Tuning a minibinder against the hydrolase Pisl_0803

The target is the UPF0173 metal-dependent hydrolase Pisl_0803, from a TACK group archaeon: MQIRWFGHAAFILESGSLKILIDPWISNPLSPVSLQDVKNLKPTHILVTHDHFDHLGDAIDISKATGAPIVGTYELTLEVAEKGIPEAQTLPMNIGGTIKLGDGVEIYMTQALHTANRGAPSGFVIATPEGTVYHAGDTGLFKDMELIAELYDIDVALLPIGSVFTMGPREAAIAVQLLRPKKVVPMHYNTFPLIKQDPEDFKSRVEAISRVKVYLMKPGDTLRI

The starting design is a minibinder of 83 residues: GEEELEEYFETALKIVETFKKKFKARSDDAYIELYLKDGKIHLEAKGDDKEMRNDLSQFSAYYLLEFRYYSSDGELLEERRVR

Backbone model:
């Protein structure tokens, strides 16, 4: 399983024949790739945690160009349909629900303590035979993160550390204790002036309170699990 | 400092250009302007597109912009000041 970061909250997960693009704001200031580069990867699915511009991002443009369905809350799928995505090219779900993509791949939608314009903010667990990834989306710290760890053995957690609108490094280190992942990757930091963080500070905090490995990705990096 | 402000403005300008492309393609009446004034970055916009208002409002909050948004008729709908 391969996990590639495009900056901010934008990732692609590759497992078998599945190419799962998540929160594809490819136009973000840290992005190492063009929108056309991502279209040429031919993602098979586009997961969107919520409809803020820095997460919904380029999802509609990519879906139109590639035919990849958009996965999100029911209300998010209505929103993208209003913007020209065929209804058959959406996969609605909701918080606490599960969909199956074939080949032993399962998507579970988590809660997130955040906001959205339409519907509700969410996160995703992407469980595959090759590994399980938790993408938290934008969220504050919440106790029920420990329930996610009861349902899934998380290989990699992708957690926001930008603070102000999400968890900062302090809260995210506590989230690691609740989630008990094998590895954690910080995201959603240094994209804007307001959310500047030192990722080594996050690493130090996690290592002080757990044995979880912090993997500091740069935009464009690939993590193999 | 002044160097940091100019760096932030240049980055914000690139993001604003993506918003201009997106929303001006939908309506000729869409107006979006980013400028420096009195040591602050200002975002001023006008139009009736609800998504444009939401996106620019959230962007202004993320980037600590002085923000003003008007309806197409010139009514001030939203204002945010940086302090």
């Amino acid at each position: 399983m391969q996990i590639r970061w495009f900056g901010h909250a934008a990732f692609i997960l590759e497992s078998g024949s599945l190419k799962i693009l998540i929160d594809p704001w490819i136009s973000n200031p840290l992005s190492p790739v063009s929108l056309q580069d991502v279209k040429n990867l031919k993602p098979t699915h586009i997961l969107v945690t919520h409809d803020h511009f820095d997460h919904l991002g380029d999802a509609i443009d990519i879906s139109k160009a590639t035919g990849a369905p958009i996965v999100g809350t029911y209300e998010l799928t209505l929103e993208v349909a209003e913007k020209g995505i065929p209804e058959a090219q959406t996969l609605p779900m909701n918080i606490g629900g599960t969909i199956k993509l074939g080949d032993g791949v399962e998507i579970y939608m988590t809660q997130a303590l955040h906001t959205a314009n339409r519907g509700a903010p969410s996160g995703f667990v992407i469980a595959t035979p090759e590994g399980t990834v938790y993408h938290a989306g934008d969220t504050g710290l919440f106790k029920d993160m420990e329930l996610i760890a009861e349902l899934y053995d998380i290989d990699v957690a992708l957690l926001p550390i930008g603070s102000v609108f999400t968890m900062g490094p302090r809260e995210a280190a506590i989230a690691v204790q609740l989630l008990r992942p094998k590895k954690v990757v910080p995201m959603h930091y240094n994209t804007f002036p307001l959310i500047k963080q030192d990722p080594e500070d996050f690493k130090s905090r996690v290592e002080a309170i757990s044995r979880v490995k912090v993997y500091l990705m740069k935009p464009g990096d690939t993590l193999r699990i | 400092g002044e160097e940091e402000l100019e760096e932030y403005f240049e980055t914000a300008l690139k993001i604003v250009e993506t918003f201009k492309k997106k929303f001006k393609a939908r309506s000729d009446d869409a107006y979006i302007e980013l400028y420096l004034k009195d040591g602050k970055i200002h975002l001023e916009a006008k139009g009736d597109d609800k998504e444009m208002r939401n996106d620019l409002s959230q962007f202004s909050a993320y980037y600590l912009l002085e923000f003003r948004y008007y309806s197409s008729d010139g009514e001030l709908l939203e204002e945010r000041r940086v302090r």

The site is built mostly from target loops. Trp25, Pro29, Phe53, Phe165 and the stretch from Phe192 to Ile195 offer nonpolar surface, while His52, Asp54, Glu79, Lys83, Asn117 and Lys196 add polar and charged groups. The binder meets them mainly with its first two helices. All structures and binding effects here come from calculation, and none has been measured. Each variant is compared with the baseline, meaning the best design so far.

The first variant carries S71N, in a binder loop where Ser71 has no lasting contact with the target. Predicted binding is about the same, and the baseline stays. Asn71 finds no partner either, which probably explains the indifference.

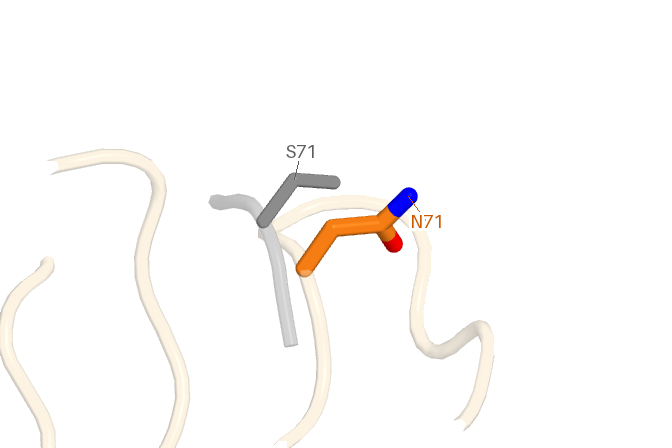
S71N, with the old side chain gray and the new one orange; target residues, blue in close-ups, are too distant to appear here. Here and below, any dashes link polar atoms that lie close in one sampled model; some don't hold up in repeat predictions, and the text doesn't count them.

E4K reverses a charge in the binder's first helix, where Glu4 only grazes target Lys196. The change is predicted to be harmless but brings no gain and is not kept. Lys4 makes no stable contact, suggesting that the original one mattered little.

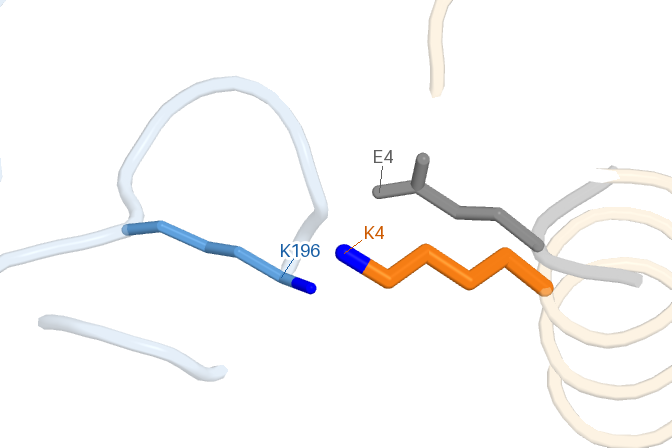
E4K beside target Lys196.

E4S alters the same glutamate, together with F19Q, which replaces a first-helix ring resting on target Phe53. Predicted binding is far weaker, and the binder can no longer be placed reliably. Trading aromatic packing for a polar amide is the likelier cause, although neither change is tested alone.

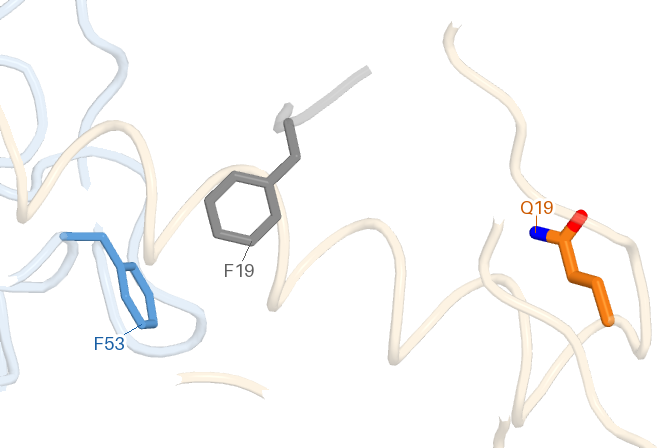
F19Q near target Phe53, with the variant laid onto the baseline's pose.

Y62R changes a second-helix tyrosine that lies against target Phe53, Asp54, Phe165 and Phe192. Predicted affinity decreases. Arg62 forms a salt bridge with target Asp54, hydrogen-bonds to His52 and still touches Phe165, but loses Phe53 and Phe192. The new polar bonds apparently do not repay the lost packing, perhaps because burying a charge is costly.

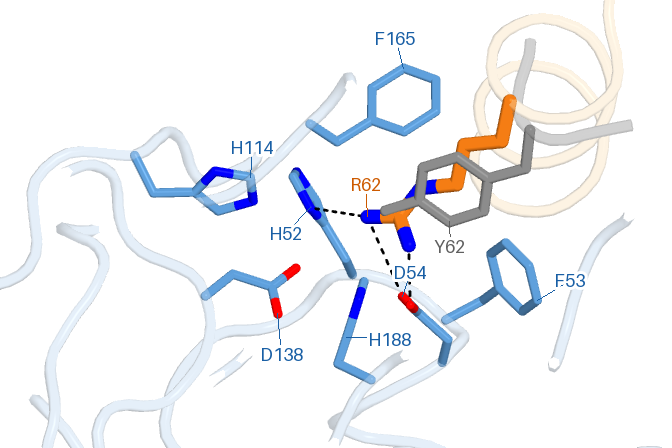
Y62R among target residues including His52, Phe53, Asp54 and Phe165.

E51Q and F59Y both fall in the second helix, where Glu51 forms a salt bridge with target Lys83 and Phe59 leans on target Phe53. The pair is disfavored by the calculation. Gln51 only brushes target Glu79, Lys83 and Asn117, while Tyr59 keeps Phe53 and also reaches target Phe192. Either the lost salt bridge or a hydroxyl in nonpolar surroundings could be responsible.

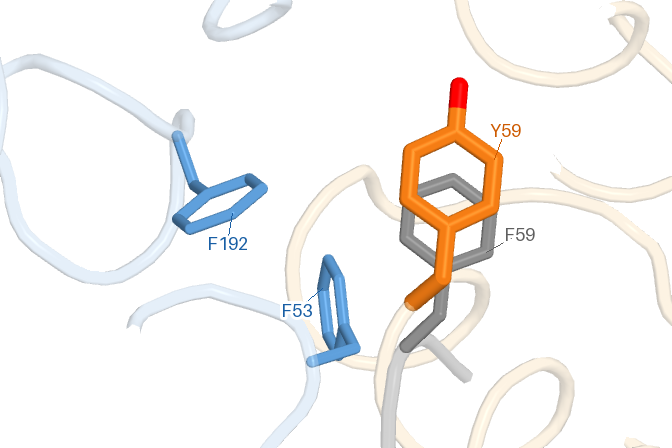
F59Y with target Phe53 and Phe192.

A61P replaces a second-helix alanine that only just reaches target Phe165 and Leu194. It is predicted to boost binding, and this variant becomes the baseline. Pro61 sits against Phe165, and neighboring Tyr62 gains packing with target Leu194 and Ile195, plus a hydrogen bond between its backbone and that of Leu194. Meanwhile, binder Thr11 leaves target Pro29 and binder Leu64 leaves Leu194. A slightly larger nonpolar residue may fill the space better and help seat Tyr62 against the target loop.

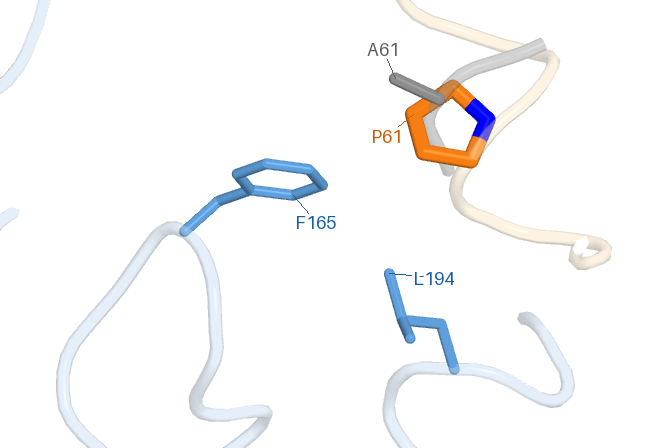
A61P with target Phe165 and Leu194.

E4D shortens binder Glu4, which in the new baseline forms a salt bridge with target Lys196. Predicted affinity is essentially unchanged, so Glu4 stays. Asp4 holds no contact, which suggests that the bridge is worth little, as is common for charge pairs exposed to water.

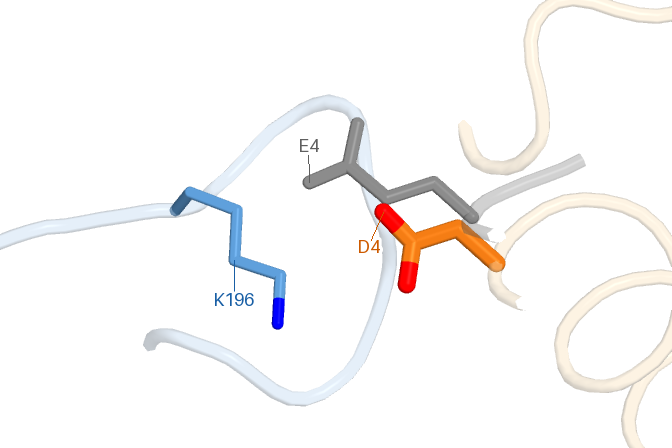
E4D beside target Lys196.

The next variant combines I15V and Y62M. Ile15, in the first helix, rests on target Trp25 and Pro29, and Tyr62 now touches target Phe53, Phe165, Phe192, Leu194 and Ile195. Together the changes are predicted to be harmful. Val15 keeps both partners, whereas Met62 retains only Phe53, Phe192 and the backbone bond to Leu194. Binder Pro61 also loses Phe165, though binder Asn54 gains a hydrogen bond to target Asn117. A flexible methionine probably covers this patch less well than a ring, but the smaller valine may share the blame.

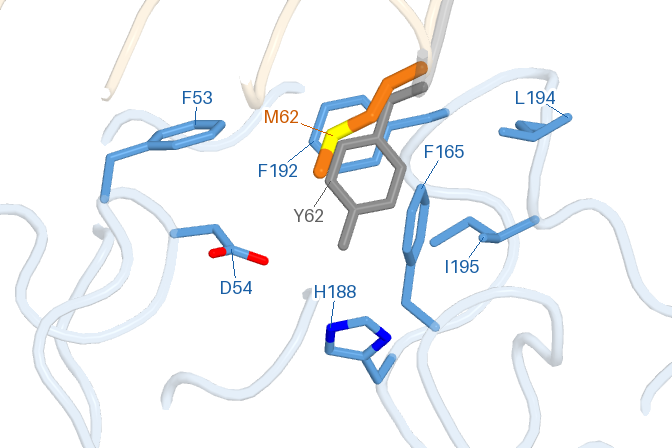
Y62M among target residues including Phe53, Phe165, Phe192, Leu194 and Ile195.

Y8W enlarges a first-helix tyrosine that lies against target Pro193 and Lys196 and hydrogen-bonds to the lysine. It comes with D55V, at a second-helix aspartate touching target Phe53. Predicted affinity decreases sharply. No dependable bound arrangement emerges, so contacts cannot show whether the bulkier ring, the branched valine or both are at fault.

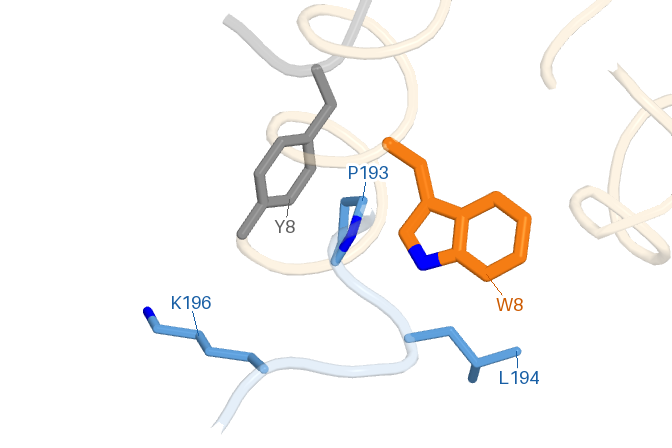
Y8W with target Pro193, Leu194 and Lys196.

P61I and D73S replace the binder proline on target Phe165 and a loop aspartate with no regular target partner. This combination is predicted to diminish binding. Ile61 still meets Phe165, and Ser73 stays free of the target. Binder Thr11 and Leu64 recover their original contacts, but Tyr62 loses its packing with target Leu194, binder Gln58 loses a hydrogen bond to target Asn117, and binder Arg26 nears the like charge of target Lys83. Isoleucine may be large enough to shift the binder, although its effect is not isolated.

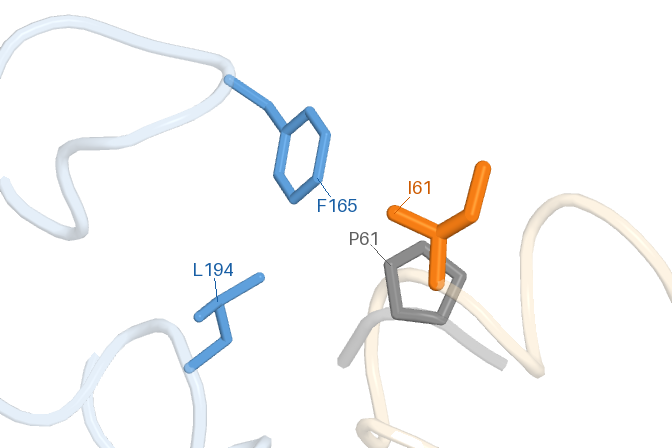
P61I with target Phe165 and Leu194.

E4K returns alongside F19T, replacing the binder residues that pair with target Lys196 and rest on target Phe53, respectively. The variant is strongly disfavored by the calculation, which yields no trustworthy placement. E4K alone was neutral on the starting design, and both variants lacking Phe19 fare very poorly, so suspicion falls on the missing ring.

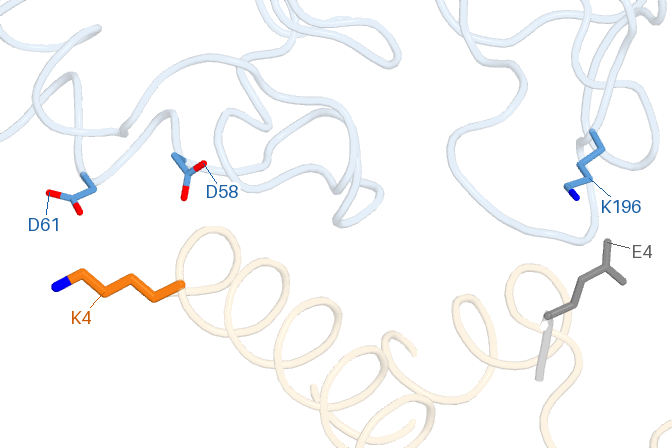
E4K with target Asp58, Asp61 and Lys196, the variant laid onto the baseline's pose.

Y35F removes a hydroxyl in the binder's first strand, and L65M exchanges a nonpolar side chain in the loop after its second helix. Neither old residue consistently touches the target. Predicted binding is stronger, and both changes join A61P in the baseline. The new residues make no steady target contact either, so the interface does not explain the gain. An effect on the binder's own packing is possible, from either change or both.

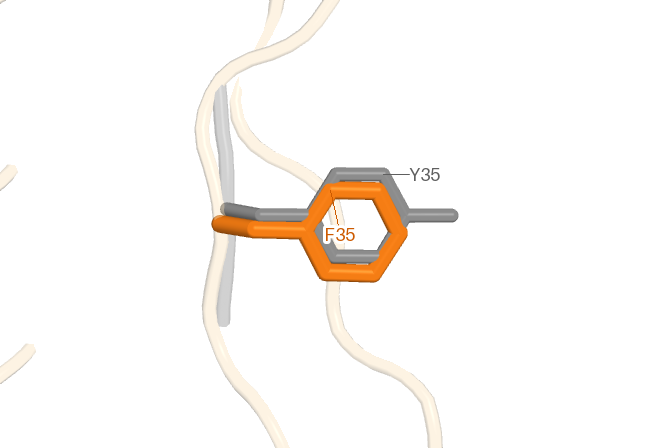
Y35F, with no target residue close enough to draw.

A30S adds a hydroxyl to a binder loop alanine that does not engage the target. Predicted affinity holds about level, and the change is left behind. Ser30 likewise stays out of the interface, presumably leaving it little to influence.

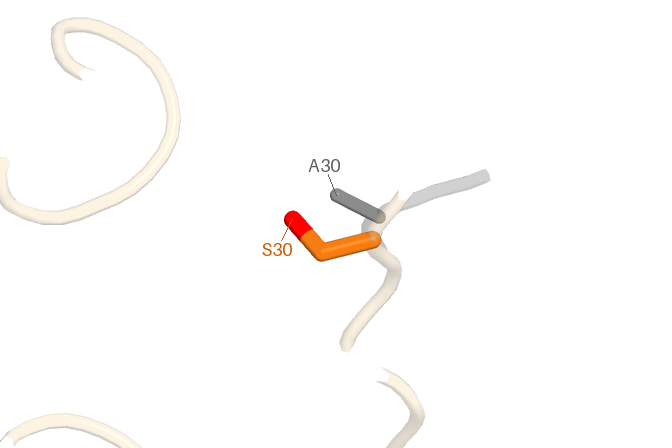
A30S, with no target residue within drawing range.

E4T revisits binder Glu4, which has no persistent target contact in the current baseline. The change is predicted to be harmless, with no advantage, and is not adopted. Thr4 makes no contact either. With lysine and aspartate also tolerated, this position seems to care little about charge.

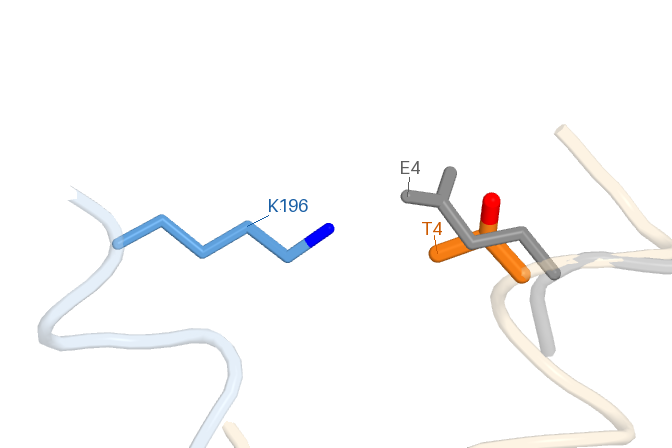
E4T beside target Lys196.

Y62V puts a small branched residue in place of the binder tyrosine that spans target Phe53, Phe165, Phe192, Leu194 and Ile195. It is predicted to diminish binding greatly. Val62 reaches only Phe165 and Phe192, and the backbone bond to Leu194 disappears. Taken with the arginine and methionine variants, this suggests that the patch calls for a broad aromatic side chain, and that length or nonpolar character alone is not enough.

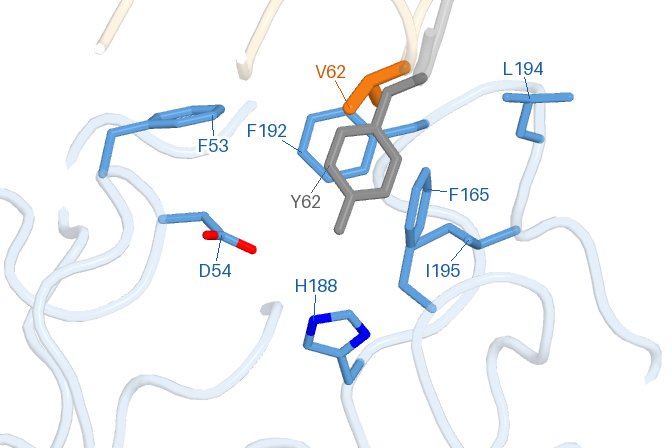
Y62V among target residues including Phe53, Phe165, Phe192, Leu194 and Ile195.

P61V places valine where the binder's proline meets target Phe165. The calculation neither favors nor disfavors it, so proline remains. Val61 keeps Phe165, binder Thr11 regains target Pro29, and binder Gln58 loses its bond to target Asn117. That bond therefore looks dispensable here, and the benefit at position 61 may owe more to compact nonpolar bulk than to proline's rigid backbone.

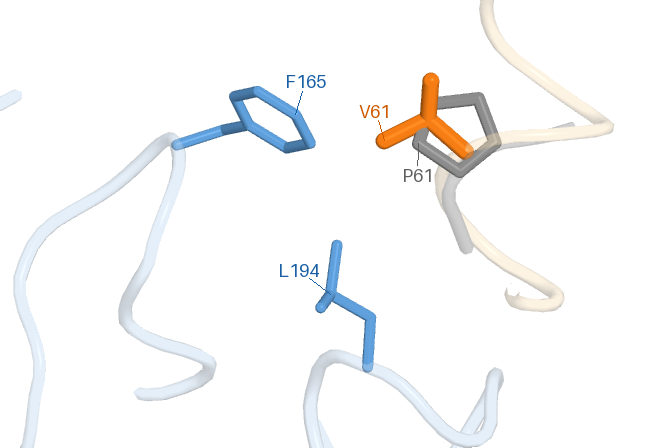
P61V with target Phe165 and Leu194.

The best design carries A61P, Y35F and L65M. Its interface is modelled with confidence, and its predicted binding is far stronger than that of the starting design: GEEELEEYFETALKIVETFKKKFKARSDDAYIELFLKDGKIHLEAKGDDKEMRNDLSQFSPYYLMEFRYYSSDGELLEERRVR

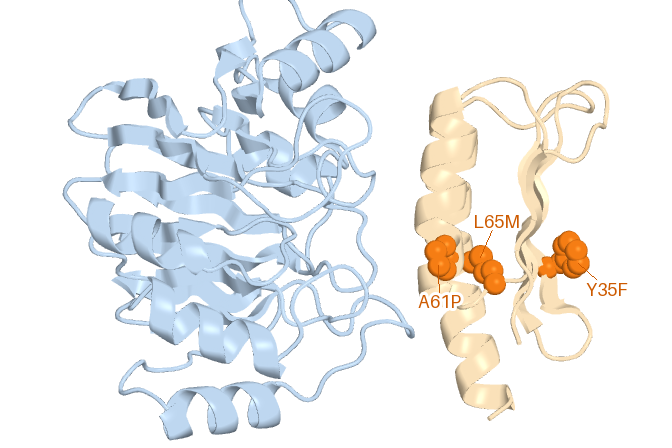
The whole final complex, with the target pale blue, the binder pale orange and the side chains that differ from the start as orange spheres.

Against this target, the predictions favor a binder that covers the nonpolar loops with rings. Tyr62 has the clearest support, spanning target Phe53, Phe165, Phe192, Leu194 and Ile195 while bonding to the Leu194 backbone. Beside it, position 61 suits a compact proline or valine against Phe165. Binder Phe19 appears important on target Phe53, which binder Asp55, Gln58 and Phe59 also surround. The rest of the modelled interface places binder Tyr8 and Tyr63 around target Pro193, binder Ile15 on target Trp25 and Pro29, and binder Glu51 opposite target Lys83, though none of these is tested alone.

The calculations argue against replacing Tyr62 with a small, flexible or charged side chain, even one that gains a salt bridge. Paired changes also counsel caution with polar residues at binder position 19, isoleucine at 61, Y8W with D55V, and E51Q with F59Y. Positions 4, 30 and 71 tolerate the single changes tried but offer no predicted gain, whereas Phe35 and Met65 are favored as a pair despite having no steady contact with the target.